# Reading a minibinder's interface with a VOC family protein

The starting design is a helical minibinder of 93 residues that lays its first helix across the strands and loops of its target, a VOC family protein from Bacillaceae.

Target sequence: MKSLLGWDGGFIMVKWDQFEEAVKWYQRHMGWTFIDQFITPVGKKAFFRLPIKTCHAQVTLKSFESDFEHFQELQAPEGNVRLTFDVADLEHTLSYFRKNNIEVSSIDELPDGTKTFDIYAFGGARLTAVHNSQLDGIYPNARLIDFGTAVCTRIGVKNLDDSLEWYNNQLGFQLAERYSESKSALIHAPGSSWGWGEEENIIPIPILLETLSDDAFSDKSNPSARVYFDVRPKEKFVKLHEDLKRAGIETSEIAGNPDSWAGFHFFDLDGNRLNVWTYQM

Starting binder sequence: GEAEIRAELEAAEEERFPLVFLAIKAEKVHVALKKAGAPKKAKQAVIKKMKKWLKKLKKVKKRIKELKAMLGEEYEDTDSVEDAEEMLKEMEQ

Co-folded model of the target and the binder:
Amino acid sequence: MKSLLGWDGGFIMVKWDQFEEAVKWYQRHMGWTFIDQFITPVGKKAFFRLPIKTCHAQVTLKSFESDFEHFQELQAPEGNVRLTFDVADLEHTLSYFRKNNIEVSSIDELPDGTKTFDIYAFGGARLTAVHNSQLDGIYPNARLIDFGTAVCTRIGVKNLDDSLEWYNNQLGFQLAERYSESKSALIHAPGSSWGWGEEENIIPIPILLETLSDDAFSDKSNPSARVYFDVRPKEKFVKLHEDLKRAGIETSEIAGNPDSWAGFHFFDLDGNRLNVWTYQM
Amino acid sequence: GEAEIRAELEAAEEERFPLVFLAIKAEKVHVALKKAGAPKKAKQAVIKKMKKWLKKLKKVKKRIKELKAMLGEEYEDTDSVEDAEEMLKEMEQ
């Protein structure tokens, strides 16, 4: 199979009865601009523009009535797939989060020395911040300014070599750079970074695989923050779904209509949830 | 009946969301292609797709307004079309 999976951002799940509160929370604390919302009897979606001024980046909050089980008491941890965002003015940003009782992890470093930390956002959603010093002084009223430019997603894995092989063999992701000291690697999805693979204009977005100790994993995770990949046309989307099932990979049924909007999720070898969709317009 | 109108409204809203998403995504794709030094025709193809999606979005929003009027409900329009049209102007230079 030649996969043209493109990274297509992500979405954050929120409890049904907390949806409106969450919308206001992200506007207030992260500097996100509300664009639109779509309320149906079975789903709530809110669409935001990130503060970055050099392009329009977007993120979605979602709530589905059937998904309320995901937020019941400690059914599963947030897991080790993290949407990654650029922050500026590191000490000011950390001071803001602490003052506003937004839990942050200790400061850590990416392989290149760039400062990073996790944020537990509304409802405990686990996100990652990466300091981008080129943004310092530009966005005084924003916190999560853009998706991470050096790394857009961080994925915790048990064994780096096994995961590099798995992501390459099953999804066509290519190794870009390996970091022996941190037991981590950058990989690139093979498709267009924005889901335009039919246009043959592929712009890879870096994903960081990081080795974590076994005690960081559970049998299942229930991440609030979910990474999306896309694939078009529908024939490749359906073929990918079939191929993943044939390979014995735990894969959901296709939800929606592949002729319009459709999606499914599957799990990597360490139980990390990955999401794929297609759209035809 | 009211139930049929509500079902049609729900279907129209589900059509509207992807169109808003794709119109805004088109600008981000255009910026990425520009940064990568992509050929002019690739950038123009993105602009063409965005125009197609905006035309569909306007049509769907008009239908939603009609359906909400039938239900006696207020239509709260968003600036999503106006925002996307401004992005399009910037993309065309």

Every structure and outcome here comes from computation, not from measurement.

On that first helix, the binder's F17, V20, F21 and I24 cover a hydrophobic patch that includes target I35, F38, F47, W261 and W277. Binder R16 pairs with target D36, and binder K25 with target D8 and D230. The second helix leans on target W196 and M281, while the third helix and the loop before it reach target D36, R49 and H56.

Each step makes one or two substitutions in the working design, meaning the best variant so far.

## Charged side chains on the first and second helices

Is the K52M variant expected to keep, gain or lose binding to the target? It is likely to lose a great deal, so the starting design stays. Binder K52, on the second helix, has no steady partner on the target, yet with methionine there the binder can no longer be placed reliably. The contacts do not explain the loss.

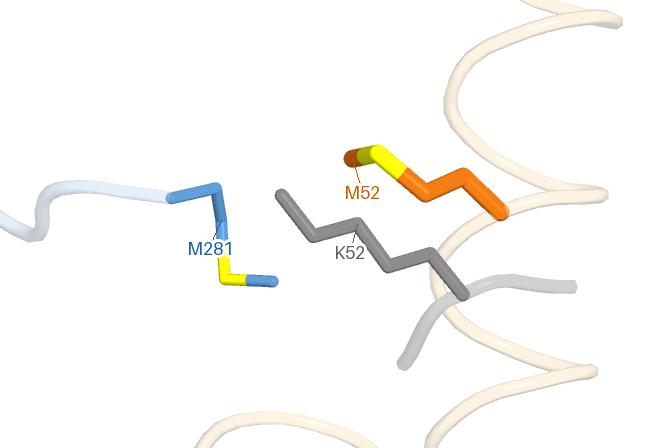
K52M is shown with target M281, with the old side chain in gray, the new one in orange and the target's residues in blue. Dashes in these pictures mark polar contacts in a single prediction; the text goes by what most predictions agree on, which may be fewer bonds.

Does the variant with E27T and K56Y gain or lose affinity? It is predicted to lose affinity and is set aside. Binder E27 hydrogen-bonds to target H56 and rests against it, while binder K56 makes no lasting contact. Threonine may be too short to stand in for glutamate, but the variant has no dependable modelled arrangement, and either substitution could be responsible.

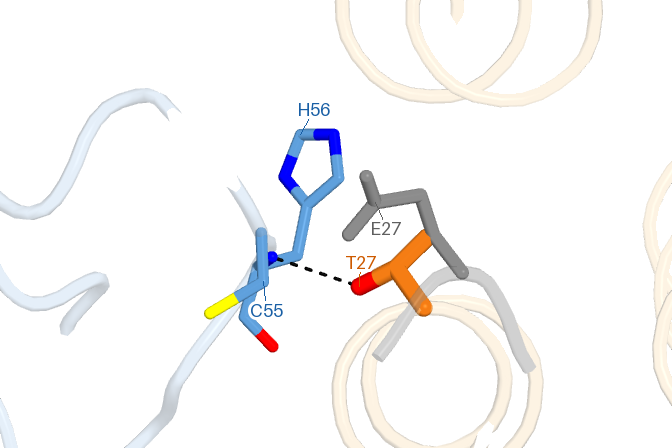
E27T is shown with target C55 and H56.

With E13T, is binding tightened or loosened? Loosened, by the look of the prediction, so E13 stays. This first-helix glutamate only grazes target F38, which does little to explain why the variant's placement becomes uncertain. Threonine is generally less comfortable in a helix, though nothing here establishes that as the cause.

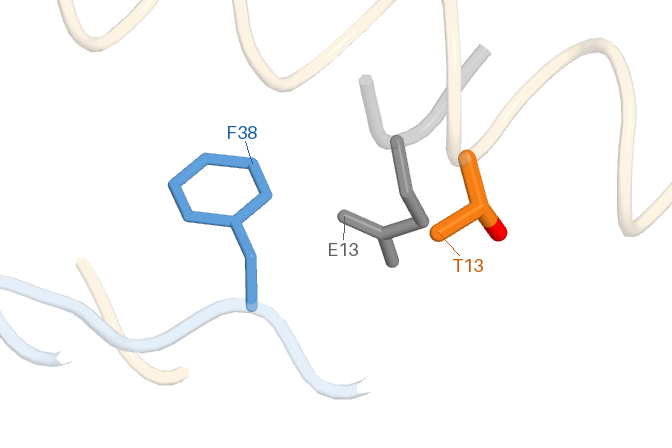
E13T is shown with target F38.

How does K25D affect the binder's recognition of the target? Predicted recognition suffers, and the lysine is kept. Binder K25 forms salt bridges with target D8 and D230 and lies against target W194. Aspartate would bring a short, negative side chain toward those acids, so repulsion is a plausible reason why no clear binding mode emerges.

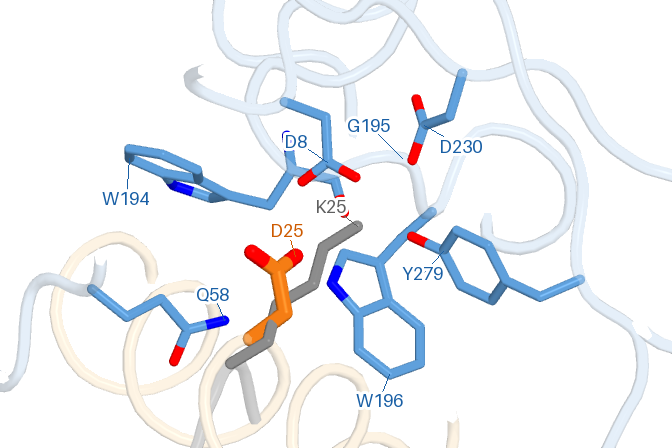
K25D is laid onto the earlier design's pose, among target residues including D8, W194, D230 and Y279.

What happens when the binder carries R16K and E27L? Binding is expected to deteriorate, so neither is kept. Binder R16 pairs with target D36, hydrogen-bonds to the backbone of Q37 and leans on F38. Lysine keeps the charge but lacks arginine's broad hydrogen-bonding head, and leucine cannot reproduce binder E27's hydrogen bond to target H56. Either might matter, but the variant's position is too uncertain to tell.

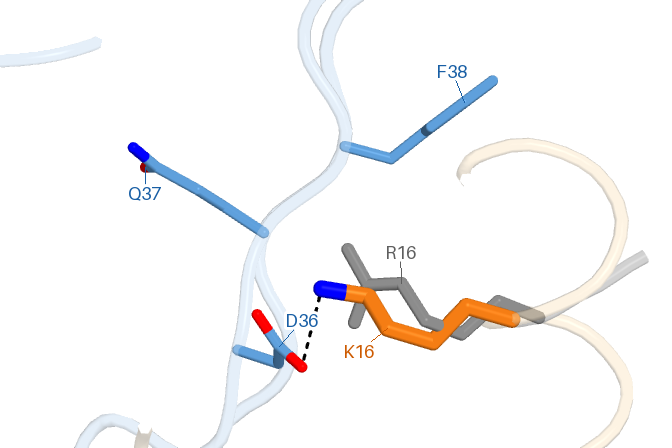
R16K is shown with target D36, Q37 and F38.

## Around the target's tryptophans and aspartates

Should V46I together with D79P keep, gain or lose binding? The pair is predicted to gain binding, and it enters the working design. Neither original residue has a steady target contact. Now binder I46, on the second helix, reaches target W196, and binder P79, in the loop before the third helix, sits against target D36.

Isoleucine's extra carbon may close a gap to the tryptophan ring, while proline may stiffen the loop and removes a negative charge near a target acid. The credit cannot be divided. Elsewhere, binder F17 picks up target Q37, binder R16 and V20 let go of target F38, and binder E27 loses its hydrogen bond to target H56.

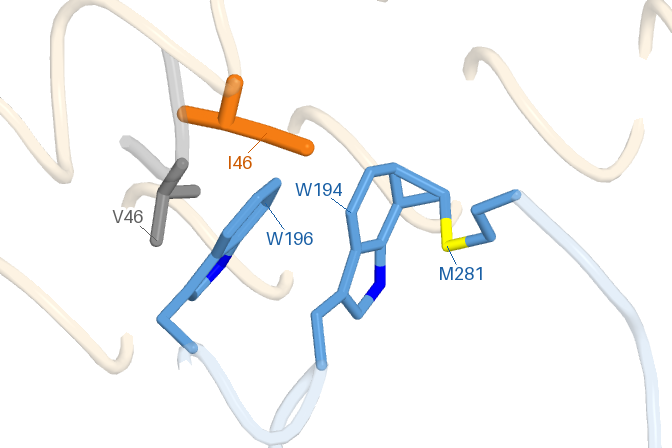
V46I is shown with target W194, W196 and M281.

Does K25W gain or lose affinity relative to this working design? It loses heavily in the prediction and is dropped. Binder K25 now pairs with target D8 and lies against Y279. Tryptophan gives up the charge and adds a rigid, bulky ring, and no convincing complex results. Aromatic neighbours are apparently not enough to make this a site for an aromatic residue.

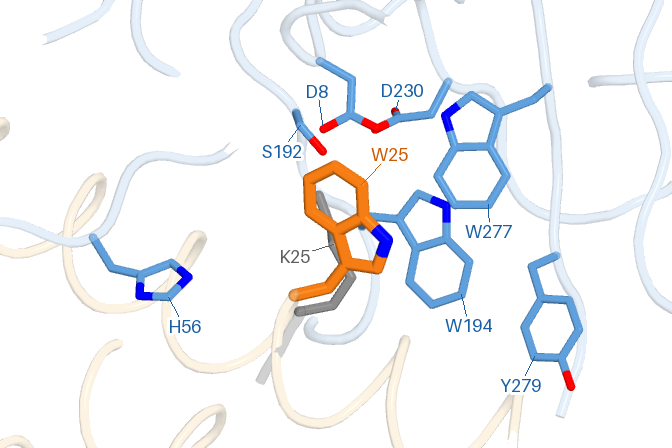
K25W is shown among target residues including D8, W194, W277 and Y279.

With K25R and W53V, is the grip tighter or looser? Looser, as modelled, so the working design stands. Binder R25 keeps the salt bridge to target D8 and rests on W194, while binder V53 touches target M281 as the tryptophan did. The binder shifts, however: its F21 trades target Y279 for Q58, its I24 leaves target I35, and its L22 gains target Y279. Keeping the charge does not secure the same fit, though either substitution could drive the movement.

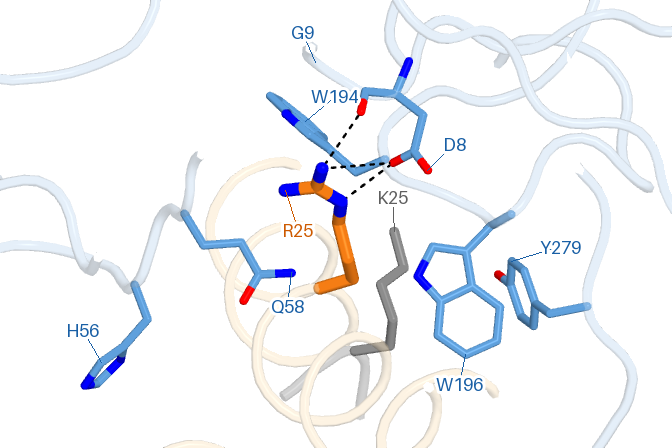
K25R is shown among target residues including D8, Q58, W194 and Y279.

## Toward the two ends of the first helix

What do E13V and A36G do to recognition? It looks essentially the same in the prediction, and the pair is not carried forward. Binder V13 only brushes target F38, as glutamate did. Binder G36 makes a backbone hydrogen bond to target N201, which alanine hardly reached. Other contacts are traded, with binder E27 regaining target H56 but losing a salt bridge to R49. Valine is branched like threonine, so this result cautions against blaming the earlier E13T loss on shape alone.

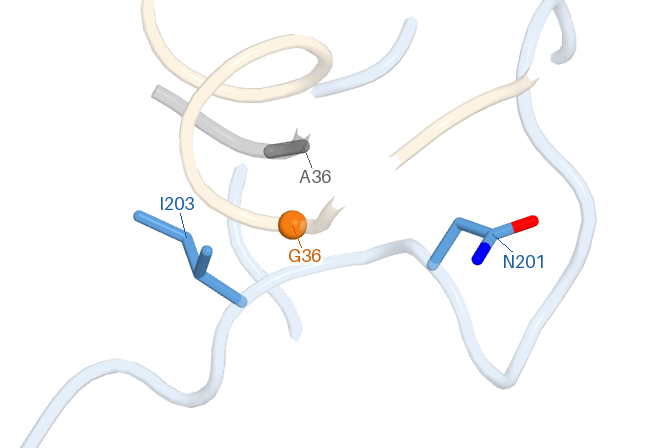
A36G is shown with target N201 and I203.

What becomes of binding with R16S and F17M? It is expected to deteriorate sharply, and both are discarded. Binder R16 holds target D36 and the Q37 backbone, while binder F17 spreads over target Q37, F38, K45, F47 and W261. Serine cannot form the salt bridge, and methionine lacks the flat ring. Removing these neighbouring features together may be why the variant has no well-defined seat.

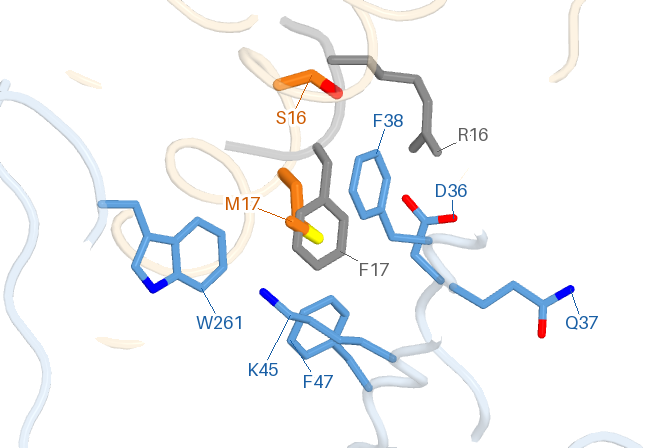
R16S and F17M are shown with target D36, Q37, F38, K45, F47 and W261.

Is a variant with K25N and A38G likely to keep, gain or lose binding? A large loss is predicted, with no trustworthy placement, so neither is adopted. Neutral asparagine cannot replace binder K25's salt bridge to target D8. Binder A38, in the loop after the first helix, only skims target N201, but glycine could loosen that loop. The other results at position 25 make the missing lysine the likelier cause, without proving it.

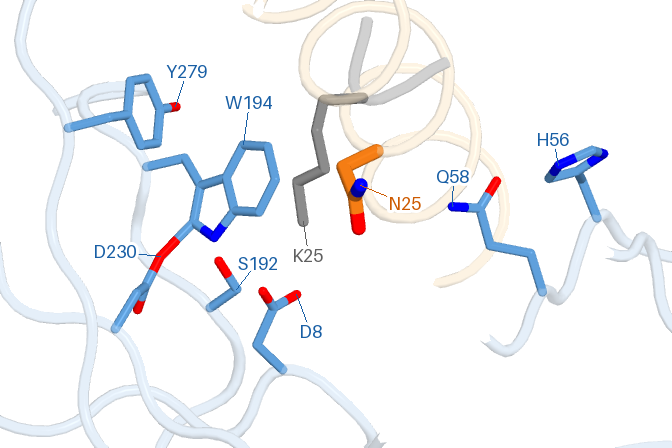
K25N is shown among target residues including D8, W194, D230 and Y279.

## Around target R49 and the neighbouring loop

Does E27Q raise or lower affinity? Computed affinity falls steeply, and E27 stays. In the working design, this binder glutamate forms a salt bridge with target R49. Glutamine is nearly the same size but neutral, and with it the complex cannot be modelled with confidence. That points to the charge, in keeping with the earlier losses for pairs containing E27T or E27L.

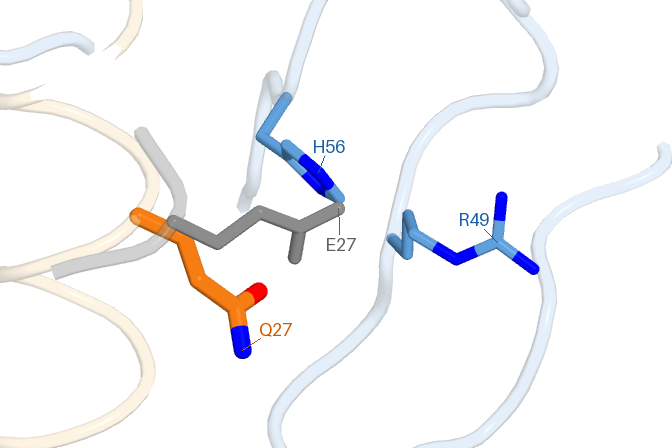
E27Q is shown with target R49 and H56.

With K28N and W53Y, does binding tighten or loosen? It tightens, according to the prediction, and both join the working design. Binder K28 lay against target H56 and A57 and hydrogen-bonded to the A57 backbone, whereas N28 keeps just the H56 contact here. Binder Y53 meets target M281 as tryptophan did, and binder K25 now touches M281 too. The smaller side chains may fit more easily, but the contacts do not clearly explain the gain or say which substitution supplies it.

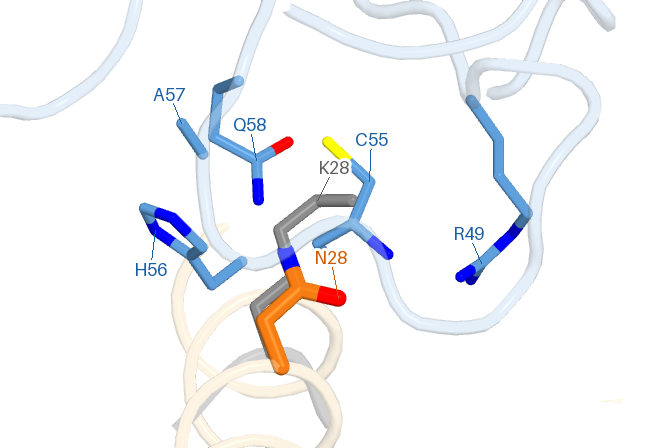
K28N is shown with target R49, C55, H56, A57 and Q58.

How does V31T change recognition? Predicted recognition is essentially unchanged, so valine stays. Threonine has a similar shape and rests on target T54 just as valine does, suggesting that this spot tolerates a hydroxyl. Binder N28 gains a hydrogen bond to target R49, while binder K25 loses touch with target M281.

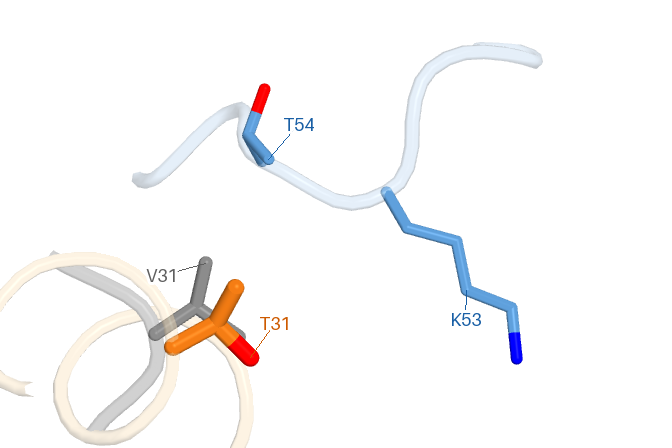
V31T is shown with target K53 and T54.

What happens to binding with V31F? It is expected to stay level, and valine is again retained. The larger ring lies on target C55 and H56 instead of T54, while binder E14 and F17 lose contact with target F38 and D36, respectively. This target loop seems to accommodate extra bulk without rewarding it.

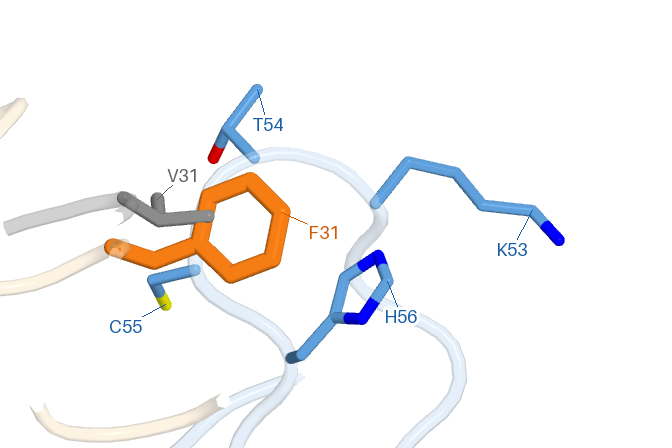
V31F is shown with target K53, T54, C55 and H56.

## The third helix and the target's strands

Is D83V expected to keep, gain or lose binding? It is predicted to gain a great deal, and it becomes part of the working design. Binder D83 paired with target R49 in the starting design but has no steady contact going into this step. Valine settles against target I35, so the likely benefit is the exchange of an idle charge for hydrophobic contact. On the first helix, R16 and V20 return to target F38 and V20 also meets target F47, although binder E14 leaves target F38 and binder F17 leaves target D36 and Q37.

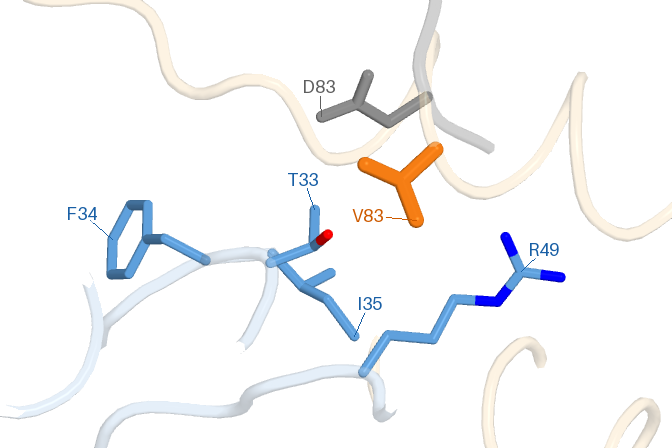
D83V is shown with the old binder laid onto the new pose, beside target T33, F34, I35 and R49.

## What this target wants from a binder

The best design overall carries K28N, V46I, W53Y, D79P and D83V, and its predicted binding is far better than that of the start.

Final binder sequence: GEAEIRAELEAAEEERFPLVFLAIKAENVHVALKKAGAPKKAKQAIIKKMKKYLKKLKKVKKRIKELKAMLGEEYEDTPSVEVAEEMLKEMEQ

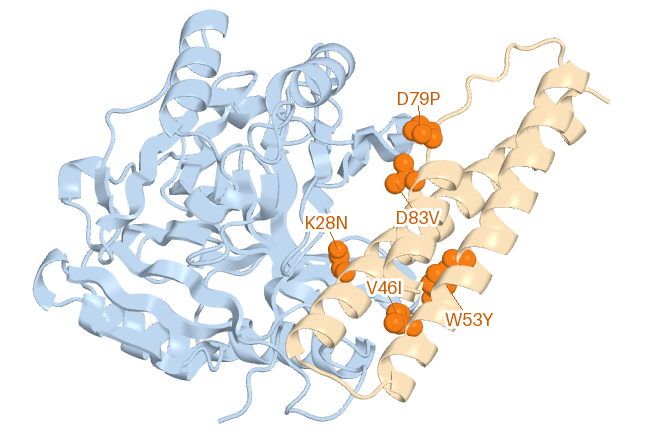
The whole final complex is shown with the target in pale blue, the binder in pale orange and the side chains that differ from the start as orange spheres.

The predictions favor a helix with a hydrophobic face, here binder F17, V20, F21 and I24, laid over target I35, F38, F47, W261, W277 and Y279. Around that face they favor matched charges: lysine at binder position 25 for target D8, glutamate at 27 for target R49, and arginine at 16 for target D36. Single substitutions support the first two. R16 and F17 change only in pairs, and the case for V20, F21 and I24 rests on contacts alone.

Away from that helix, the predictions favor modest nonpolar side chains that reach the target, most clearly valine at binder position 83 against target I35. Isoleucine at 46 with proline at 79 is favored as a pair, as is asparagine at 28 with tyrosine at 53. Binder position 31 accepts valine, threonine or phenylalanine about equally.

They argue against removing the charge of binder K25 or E27, and against giving up R16 and F17 together. They also caution against assuming that a residue with little target contact is free to change, since K52M and E13T each weaken predicted binding.